The target is a glutathione transferase from a grass (Poaceae), possibly a single domain of it.

Target sequence: MVRCFSKKTASSQKNQRNMSPPVKVLGHLTSAFAHRVEAALRLKGVPYELIREDLSNKSELLLANNPVHKTVPVLLHGDQAICESLVIVEYIDEVFDGPPLLPADPYDRAMVRFWADFMDKLFVPFWMAHWVEGEAQKTLVEEVKQKLALLEAQLKGKRFFGGDTIGYIDIAACVLGPWLSMVEEVTGVVVLDEDEYPALRRWSKEYSSYEALKQCIPDRDQLVAFYTERKENYKMMAKAWLKQ

The site is mostly helical, with adjoining loops and the target's C-terminus, and mixes aromatic and methionine side chains with polar and charged ones. The binder is a 75-residue minibinder with four helices.

Starting design: GADEEFREFLLEALEELEPESDEFAELYERYENNEISTREALVLFFKNFFSLNGFDPPRDQLEAFFRKYLERQER

A model of the two together, with the target as the first chain:
Amino acid sequence: MVRCFSKKTASSQKNQRNMSPPVKVLGHLTSAFAHRVEAALRLKGVPYELIREDLSNKSELLLANNPVHKTVPVLLHGDQAICESLVIVEYIDEVFDGPPLLPADPYDRAMVRFWADFMDKLFVPFWMAHWVEGEAQKTLVEEVKQKLALLEAQLKGKRFFGGDTIGYIDIAACVLGPWLSMVEEVTGVVVLDEDEYPALRRWSKEYSSYEALKQCIPDRDQLVAFYTERKENYKMMAKAWLKQ
Amino acid sequence: GADEEFREFLLEALEELEPESDEFAELYERYENNEISTREALVLFFKNFFSLNGFDPPRDQLEAFFRKYLERQER
């Protein structure tokens, strides 16, 4: 006589998975700000999925997860959405293991955040310096060069702003890396003069060729094609700025 | 006059940029219908421009930068 064994339920499911929540980045080819997030993840060795947005026809996913600014980057970490590129980078530094991007000392953290904020405030004038024309361009370039001199001084005697490795300020400054040679080629404008800014020029090349970041450096030919195709539109916007 | 010429210039620029985003199309309509001032249209113009690059600068940053530029040109 054989009896069938009755089964008992067990709460064993808590031990089956040690998998991290999925990591996805909503980004775009042209966005240096989306690159900041990819760079942080790659420096931490965190695998992620890049979801490329069409910013001319923004997806429901983007609009649902960044309803305030409706742009990239957005980090999706499991069911949580984090917006704003440098907010995301600090989140990545706090929640993932790996080399720290920000220092531990509170004063040193404040100083790195100061220079990252400096970079955010530099983006508009730096970018526009390549698209405006005439006397307004000369005035804007002069102002941008004064700010670039301060960054040049901060880099003195260092390989990266973070020292021997890429840190938070380097990530914040990435527009001066891969985007620099592209915008110079498309516009014919050189703001970051090699004789005046030798350390920033060396840094730009080293950042753009950094091994851990190779897979998130945008394809230069695609980037050049994108901006060349839109060059007249961007020049028109710069003219609108100056005409009032 | 000169104000009307600038209005037509800005409308032409917005019309060429309508395909770039829904935000430019909305801006064009609002400015064409006199729902916003020229200054407001310029601020929104540049916010939408930088949004295409994945950056949304604070409104006051754009206005301050714009104002600073014009004051420097007058010297």

At the start, binder helix 1 lies along the target's C-terminal helix. Phenylalanines from helices 3 and 4 and the loop between them cover target Phe123, Val124, Met237 and Trp241. Every structure and outcome here comes from computation, and none is measured.

## Step 1: positions 6 and 50

Phe6→Trp/Phe50→Leu is predicted to impair binding. The tryptophan adds a hydrogen bond to the backbone of target Lys243. Binder Phe50 rests against target Val124, Trp127 and Met128, whereas leucine only grazes Trp127 and Tyr234, a loss of packing that may outweigh the new bond.

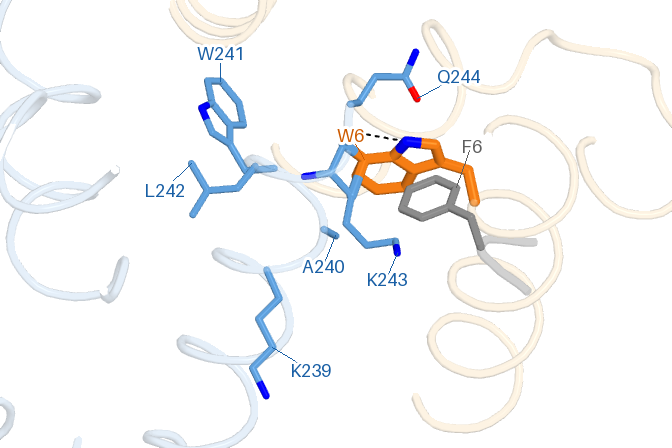
Phe6→Trp near target Ala240, Lys243 and Gln244, with the old side chain gray, the new one orange and target residues blue. The close-ups each come from a single predicted structure, whose polar contacts are dashed; the description keeps to bonds found in a majority of the models.

## Step 2: positions 13 and 61

Ala13→Ile/Gln61→Phe underperforms in silico. Originally, the alanine sits against target Met236, and the glutamine skims target Asp120 and Lys121. The mutant cannot be placed reliably, so crowding by the larger side chains is only a guess.

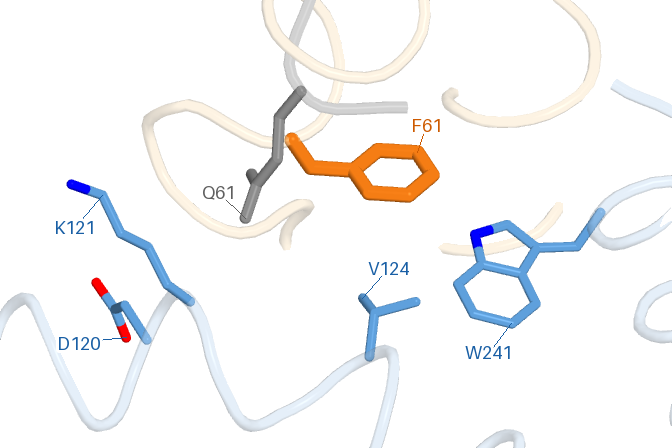
Gln61→Phe near target Asp120, Lys121 and Val124.

## Step 3: positions 9, 38 and 72

With Phe9→Met/Thr38→Asn/Arg72→Glu, predicted binding is essentially unchanged, and the starting design stays. Methionine keeps contact with target Lys243 but gives up Lys239 and Ala240. Binder position 38 stays off the interface, and the new glutamate puts a like charge near target Glu143. Neither apparent drawback shows in the combined result.

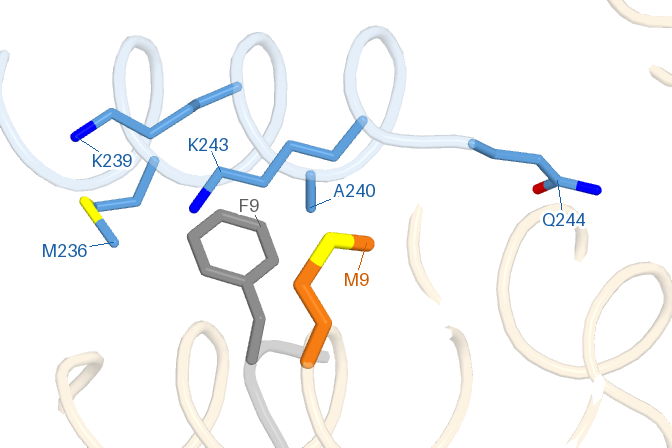
Phe9→Met near target Lys239, Ala240 and Lys243.

## Step 4: position 51

Ser51→Ala leaves predicted binding about level and is not kept. Removing this helix 3 hydroxyl trades a hydrogen bond to target Lys58 for a faint contact with target Leu55, suggesting the bond contributes little here.

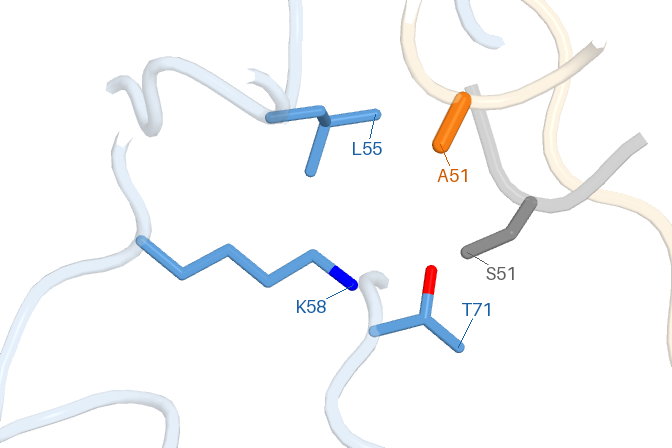
Ser51→Ala near target Leu55, Lys58 and Thr71.

## Step 5: positions 20, 55 and 66

Predicted binding is reduced by Glu20→Met/Phe55→Ile/Phe66→Ser. Methionine replaces a salt bridge to target Arg230 with packing against Asn233, and serine abandons target Trp241 and Gln244. Isoleucine still meets target Phe33 and Phe123, so the other two mutations seem the likelier causes.

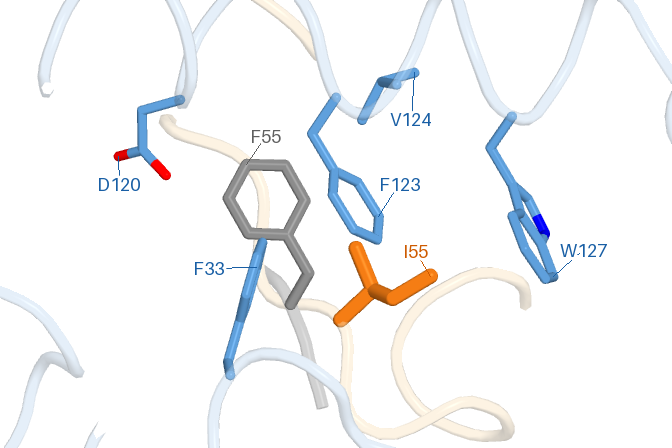
Phe55→Ile near target Phe33 and Phe123.

## Step 6: position 6

Phe6→Arg makes no clear difference in silico and is set aside. The ring lies against target Lys243 and Gln244, while arginine keeps only Gln244 and adds a hydrogen bond to it through its own backbone. An aromatic residue appears optional here.

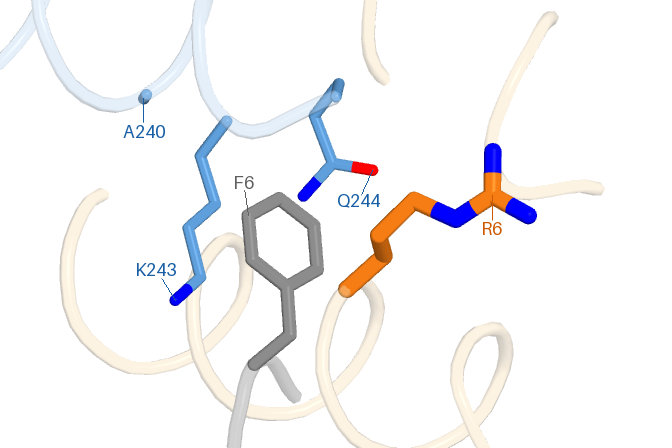
Phe6→Arg near target Lys243 and Gln244.

## Step 7: positions 22 and 70

After Asp22→Glu/Leu70→Tyr, predicted binding is about the same, and neither is retained. Both acids merely brush target Ser56. Tyrosine preserves the leucine's contact with target Gln244 and hydrogen-bonds to its backbone, without evident benefit.

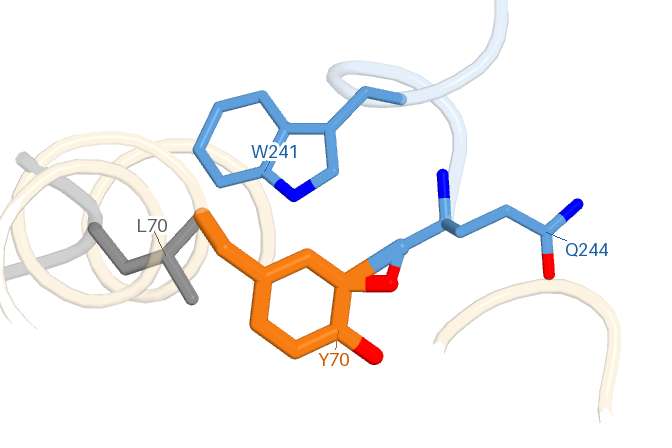
Leu70→Tyr near target Trp241 and Gln244.

## Step 8: position 73

Gln73→Asn is predicted to improve binding greatly, giving a new best design so far. The helix 4 glutamine has no stable partner, and the shorter asparagine only just reaches target Ala136 and Thr139, which hardly explains the gain.

The effect may be indirect. Binder Arg39 gains a hydrogen bond to target Gln244, binder Phe46 meets target Met128, and the backbones of binder Glu20 and target Ser56 pair up, although binder Ser51 releases target Lys58.

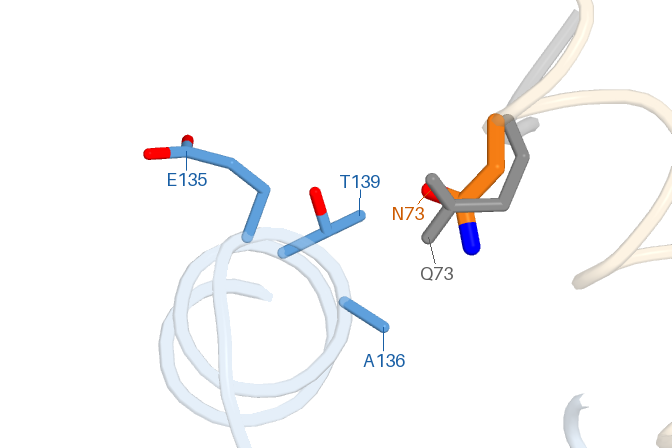
Gln73→Asn near target Ala136 and Thr139.

## Step 9: positions 13, 55 and 66

Ala13→Val/Phe55→Leu/Phe66→Val sharply reduces predicted binding. Binder Val13 scarcely reaches target Met236, and the leucine trades target Phe33 and Asp120 for Trp127. Binder Val66 loses the ring's hold on target Trp241 and Gln244. The whole binder shifts and sheds both hydrogen bonds gained in step 8, so the damage is probably distributed.

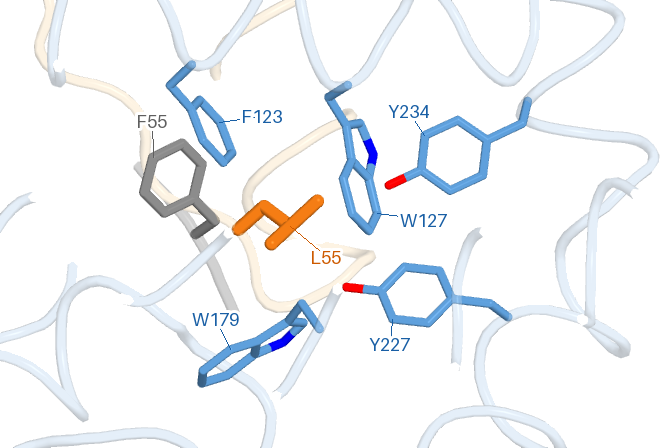
Phe55→Leu near target Phe123 and Trp127, with the old binder overlaid on the new pose.

## Step 10: positions 46 and 55

Phe46→Tyr/Phe55→Leu underperforms by a wide margin in silico. Tyrosine bonds to the backbone of target Trp241 but loses Met128, and leucine again leaves target Phe33. The salt bridge to target Arg230 also disappears. A hydroxyl may be costly in this nonpolar patch, or the binder loop may need its ring; the pair cannot separate these explanations.

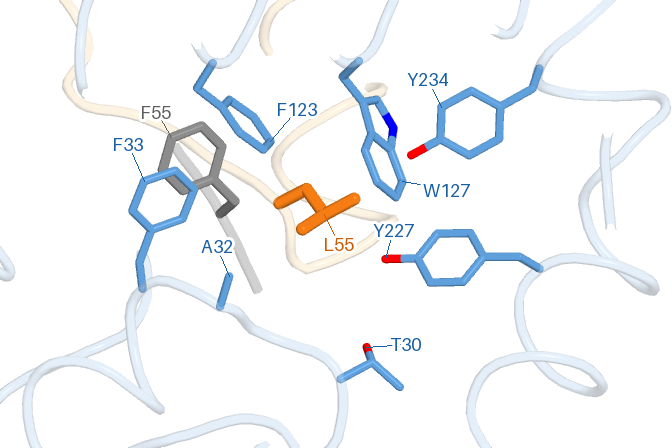
Phe55→Leu near target Phe33, Phe123, Trp127 and Tyr227, with the old binder overlaid on the new pose.

## Step 11: positions 50, 54 and 69

Phe50→Trp/Gly54→Ala/Tyr69→Arg is predicted to impair binding severely, and no dependable complex emerges. Beforehand, the phenylalanine nestles among target Phe123, Val124, Trp127 and Met237, and the glycine skirts target Ser31 and Thr71, so larger residues may not fit. Arginine would also bring charge to where the tyrosine meets target Leu140, Trp241 and Leu242.

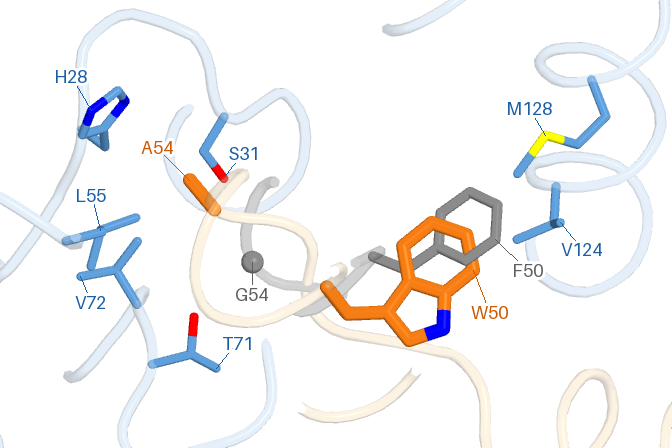
Phe50→Trp/Gly54→Ala near target Ser31, Thr71, Val124 and Met128.

## Step 12: positions 52 and 69

Leu52→Tyr/Tyr69→Ala lowers predicted binding. The new tyrosine exchanges a light touch on target Leu55 for packing against target Ser56. Alanine gives up target Ala136, Thr139, Leu140, Trp241 and Leu242, making only a backbone hydrogen bond to Gln244. The binder shifts, plausibly because helix 4 has lost support.

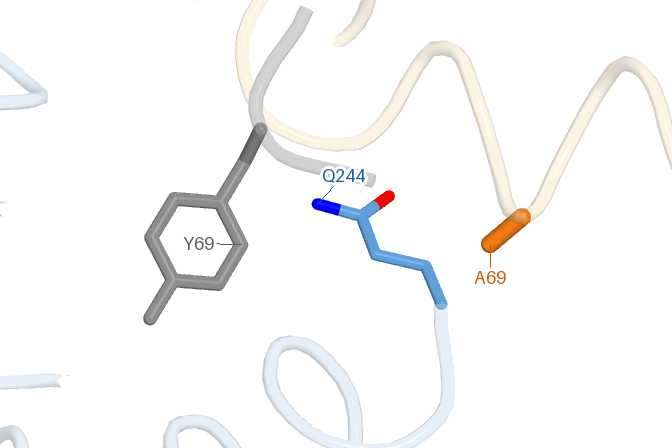
Tyr69→Ala near target Gln244, with the old binder overlaid on the new pose.

## Step 13: positions 2, 9 and 23

Ala2→Arg/Phe9→Tyr/Glu23→Asp outperforms the best design so far in silico, and all three are carried forward. Tyrosine retains the ring's packing against target Lys239, Ala240 and Lys243 while adding a hydrogen bond to the backbone of Met236. Arginine just reaches target Gln244.

Aspartate preserves the salt bridge to target Lys58, and nearby binder Ser21 and Asp22 engage target Ser56 in place of binder Glu20. Adding a bond while keeping the ring is a plausible source of the gain, though no mutation is isolated.

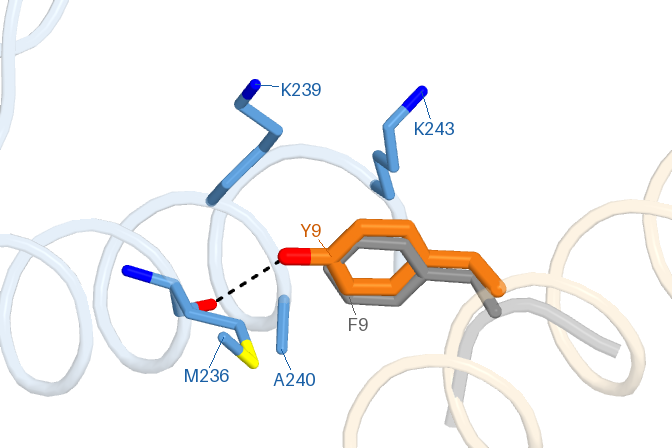
Phe9→Tyr near target Met236, Lys239, Ala240 and Lys243.

## Step 14: positions 17, 51 and 66

With Leu17→Met/Ser51→Ala/Phe66→Val, predicted binding is reduced. Methionine keeps the leucine's partners, target Asn233 and Met236. Alanine drops the bond to target Lys58, and valine no longer packs against target Trp241 and Gln244. Since Ser51→Ala alone is neutral on the starting design, the missing ring is the leading suspect.

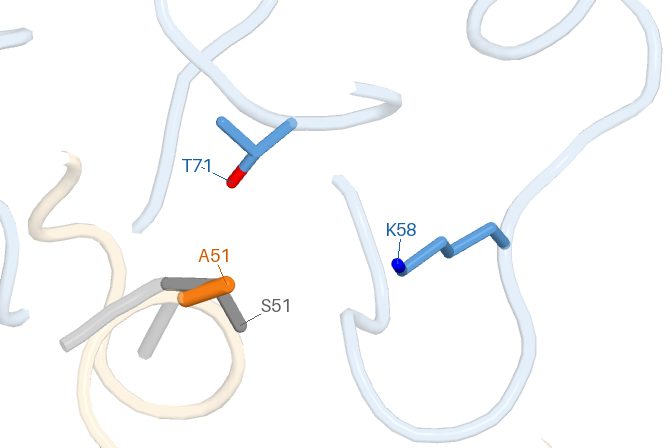
Ser51→Ala near target Lys58 and Thr71.

## Step 15: positions 53 and 69

Asn53→Asp/Tyr69→Gln causes a large fall in predicted binding. The asparagine hydrogen-bonds to target Tyr227 and Ser31, whereas aspartate bonds to target Tyr234 and Thr30. Glutamine keeps target Trp241 but loses Ala136 and Leu242. Either burying a charge among aromatic rings or thinning the helix 4 contact could be responsible.

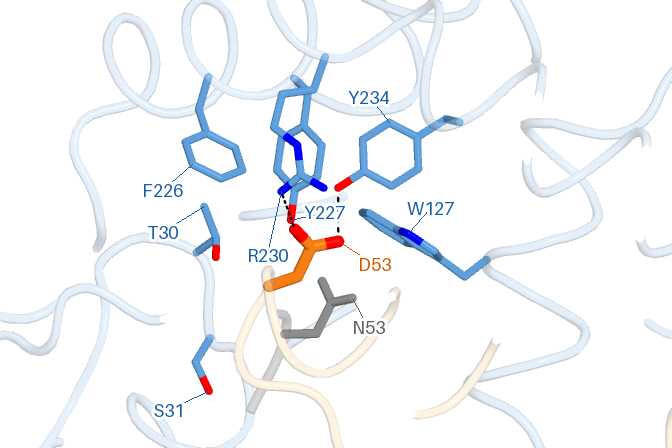
Asn53→Asp near target Thr30, Ser31, Tyr227 and Tyr234.

## Step 16: position 70

Leu70→Val is predicted to impair binding heavily. Valine actually sits more snugly against target Gln244, so the local contact does not explain the result. Elsewhere, packing against target Ala240, Ser56 and Met128 is lost. Perhaps the β-branched residue, a poorer helix former, disturbs helix 4.

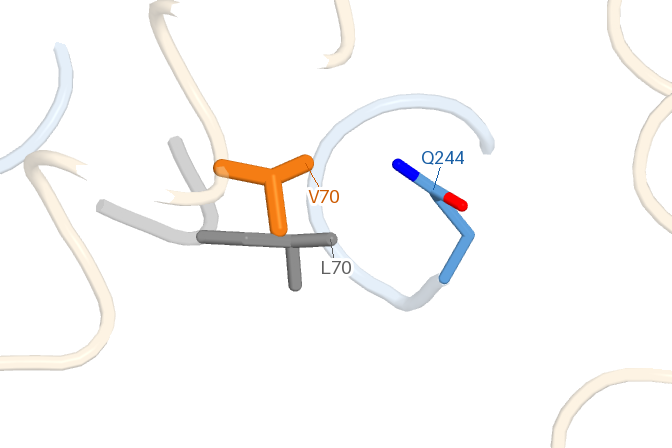
Leu70→Val near target Gln244.

## Step 17: positions 17 and 69

With Leu17→Met/Tyr69→Gln, predicted binding is improved, and both are kept. Methionine again lies against target Asn233 and Met236, while glutamine holds target Trp241 and Leu242 but not Ala136. Binder Phe50 regains target Met237, binder Asn53 bonds to target Thr30, and binder Asn73 bonds to the backbone of target Leu242. These adjustments may explain the gain.

Both mutations also appear in unsuccessful combinations, which points toward their companions as the trouble in steps 14 and 15.

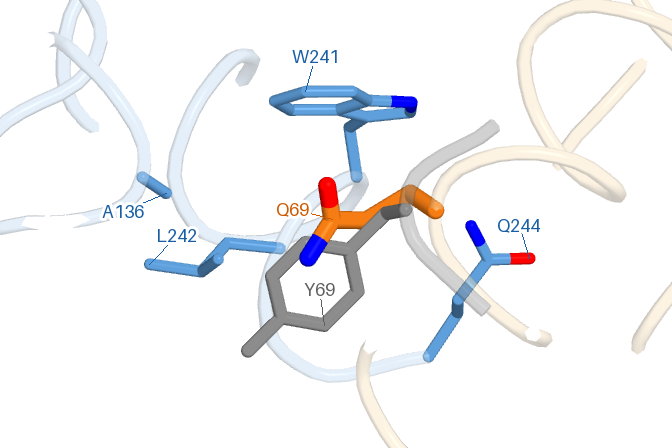
Tyr69→Gln near target Ala136, Trp241 and Leu242.

## Step 18: positions 53 and 58

Asn53→Asp/Pro58→Lys underperforms drastically in silico, with no trustworthy placement of the binder. The asparagine bonds to target Thr30, Ser31, Tyr227 and Tyr234, and aspartate would replace its side-chain donor with a negative charge. The proline has no lasting target contact but may stiffen the binder loop, so either change could contribute.

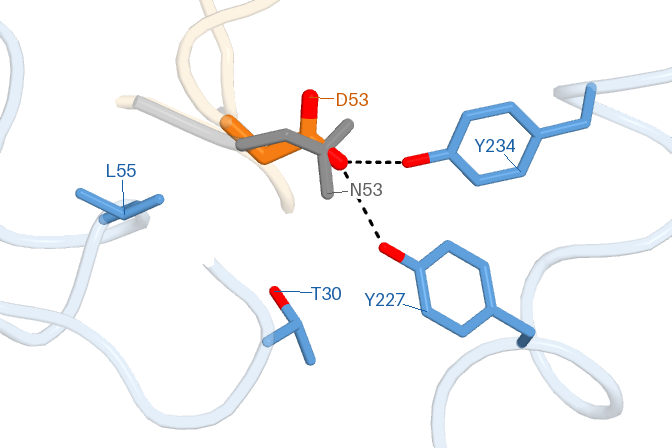
Asn53→Asp near target Thr30, Tyr227 and Tyr234.

## The resulting design

The best design overall comes from step 17 and carries Ala2→Arg/Phe9→Tyr/Leu17→Met/Glu23→Asp/Tyr69→Gln/Gln73→Asn. It far outperforms the start in silico, and its interface is predicted with confidence.

Final design: GRDEEFREYLLEALEEMEPESDDFAELYERYENNEISTREALVLFFKNFFSLNGFDPPRDQLEAFFRKQLERNER

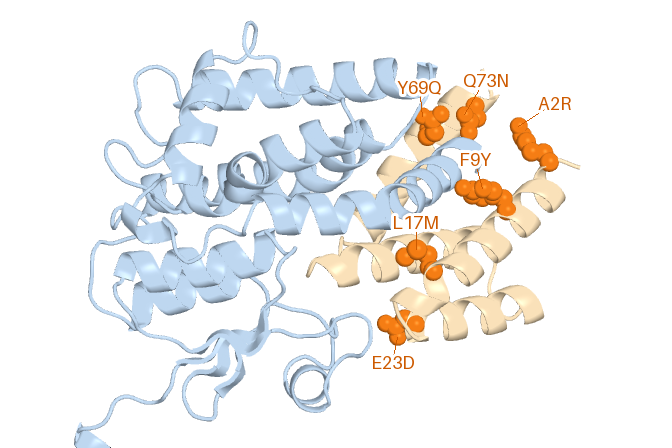
The final complex, with the target pale blue, the binder pale orange and side chains that differ from the start as orange spheres.

## What this target wants

The predictions favor an aromatic centre: binder Phe46, Phe50, Phe55 and Phe66 covering target Phe33, Phe123, Val124, Trp127, Met237 and Trp241. Every variant replacing one fares worse, though always alongside other mutations. Binder Phe45, Phe49 and Phe65 share this surface but are untested.

Among polar residues, they favor neutral amides at binder positions 53 and 73, and Gln73→Asn is the only gain traced to a single mutation. Position 69 appears to need enough length to reach target Trp241, as tyrosine and glutamine have. Binder Tyr9, Ala13 and Met17 suit the surface around target Met236. Binder acids at 20 and 23 pair with target Arg230 and Lys58, and binder Lys68 and Arg72 with target Glu143.

The predictions tolerate Phe6→Arg and Ser51→Ala in the starting design. They argue against aspartate at binder position 53, valine at 70, small residues at 66 and 69, and giving up central packing for an extra hydrogen bond.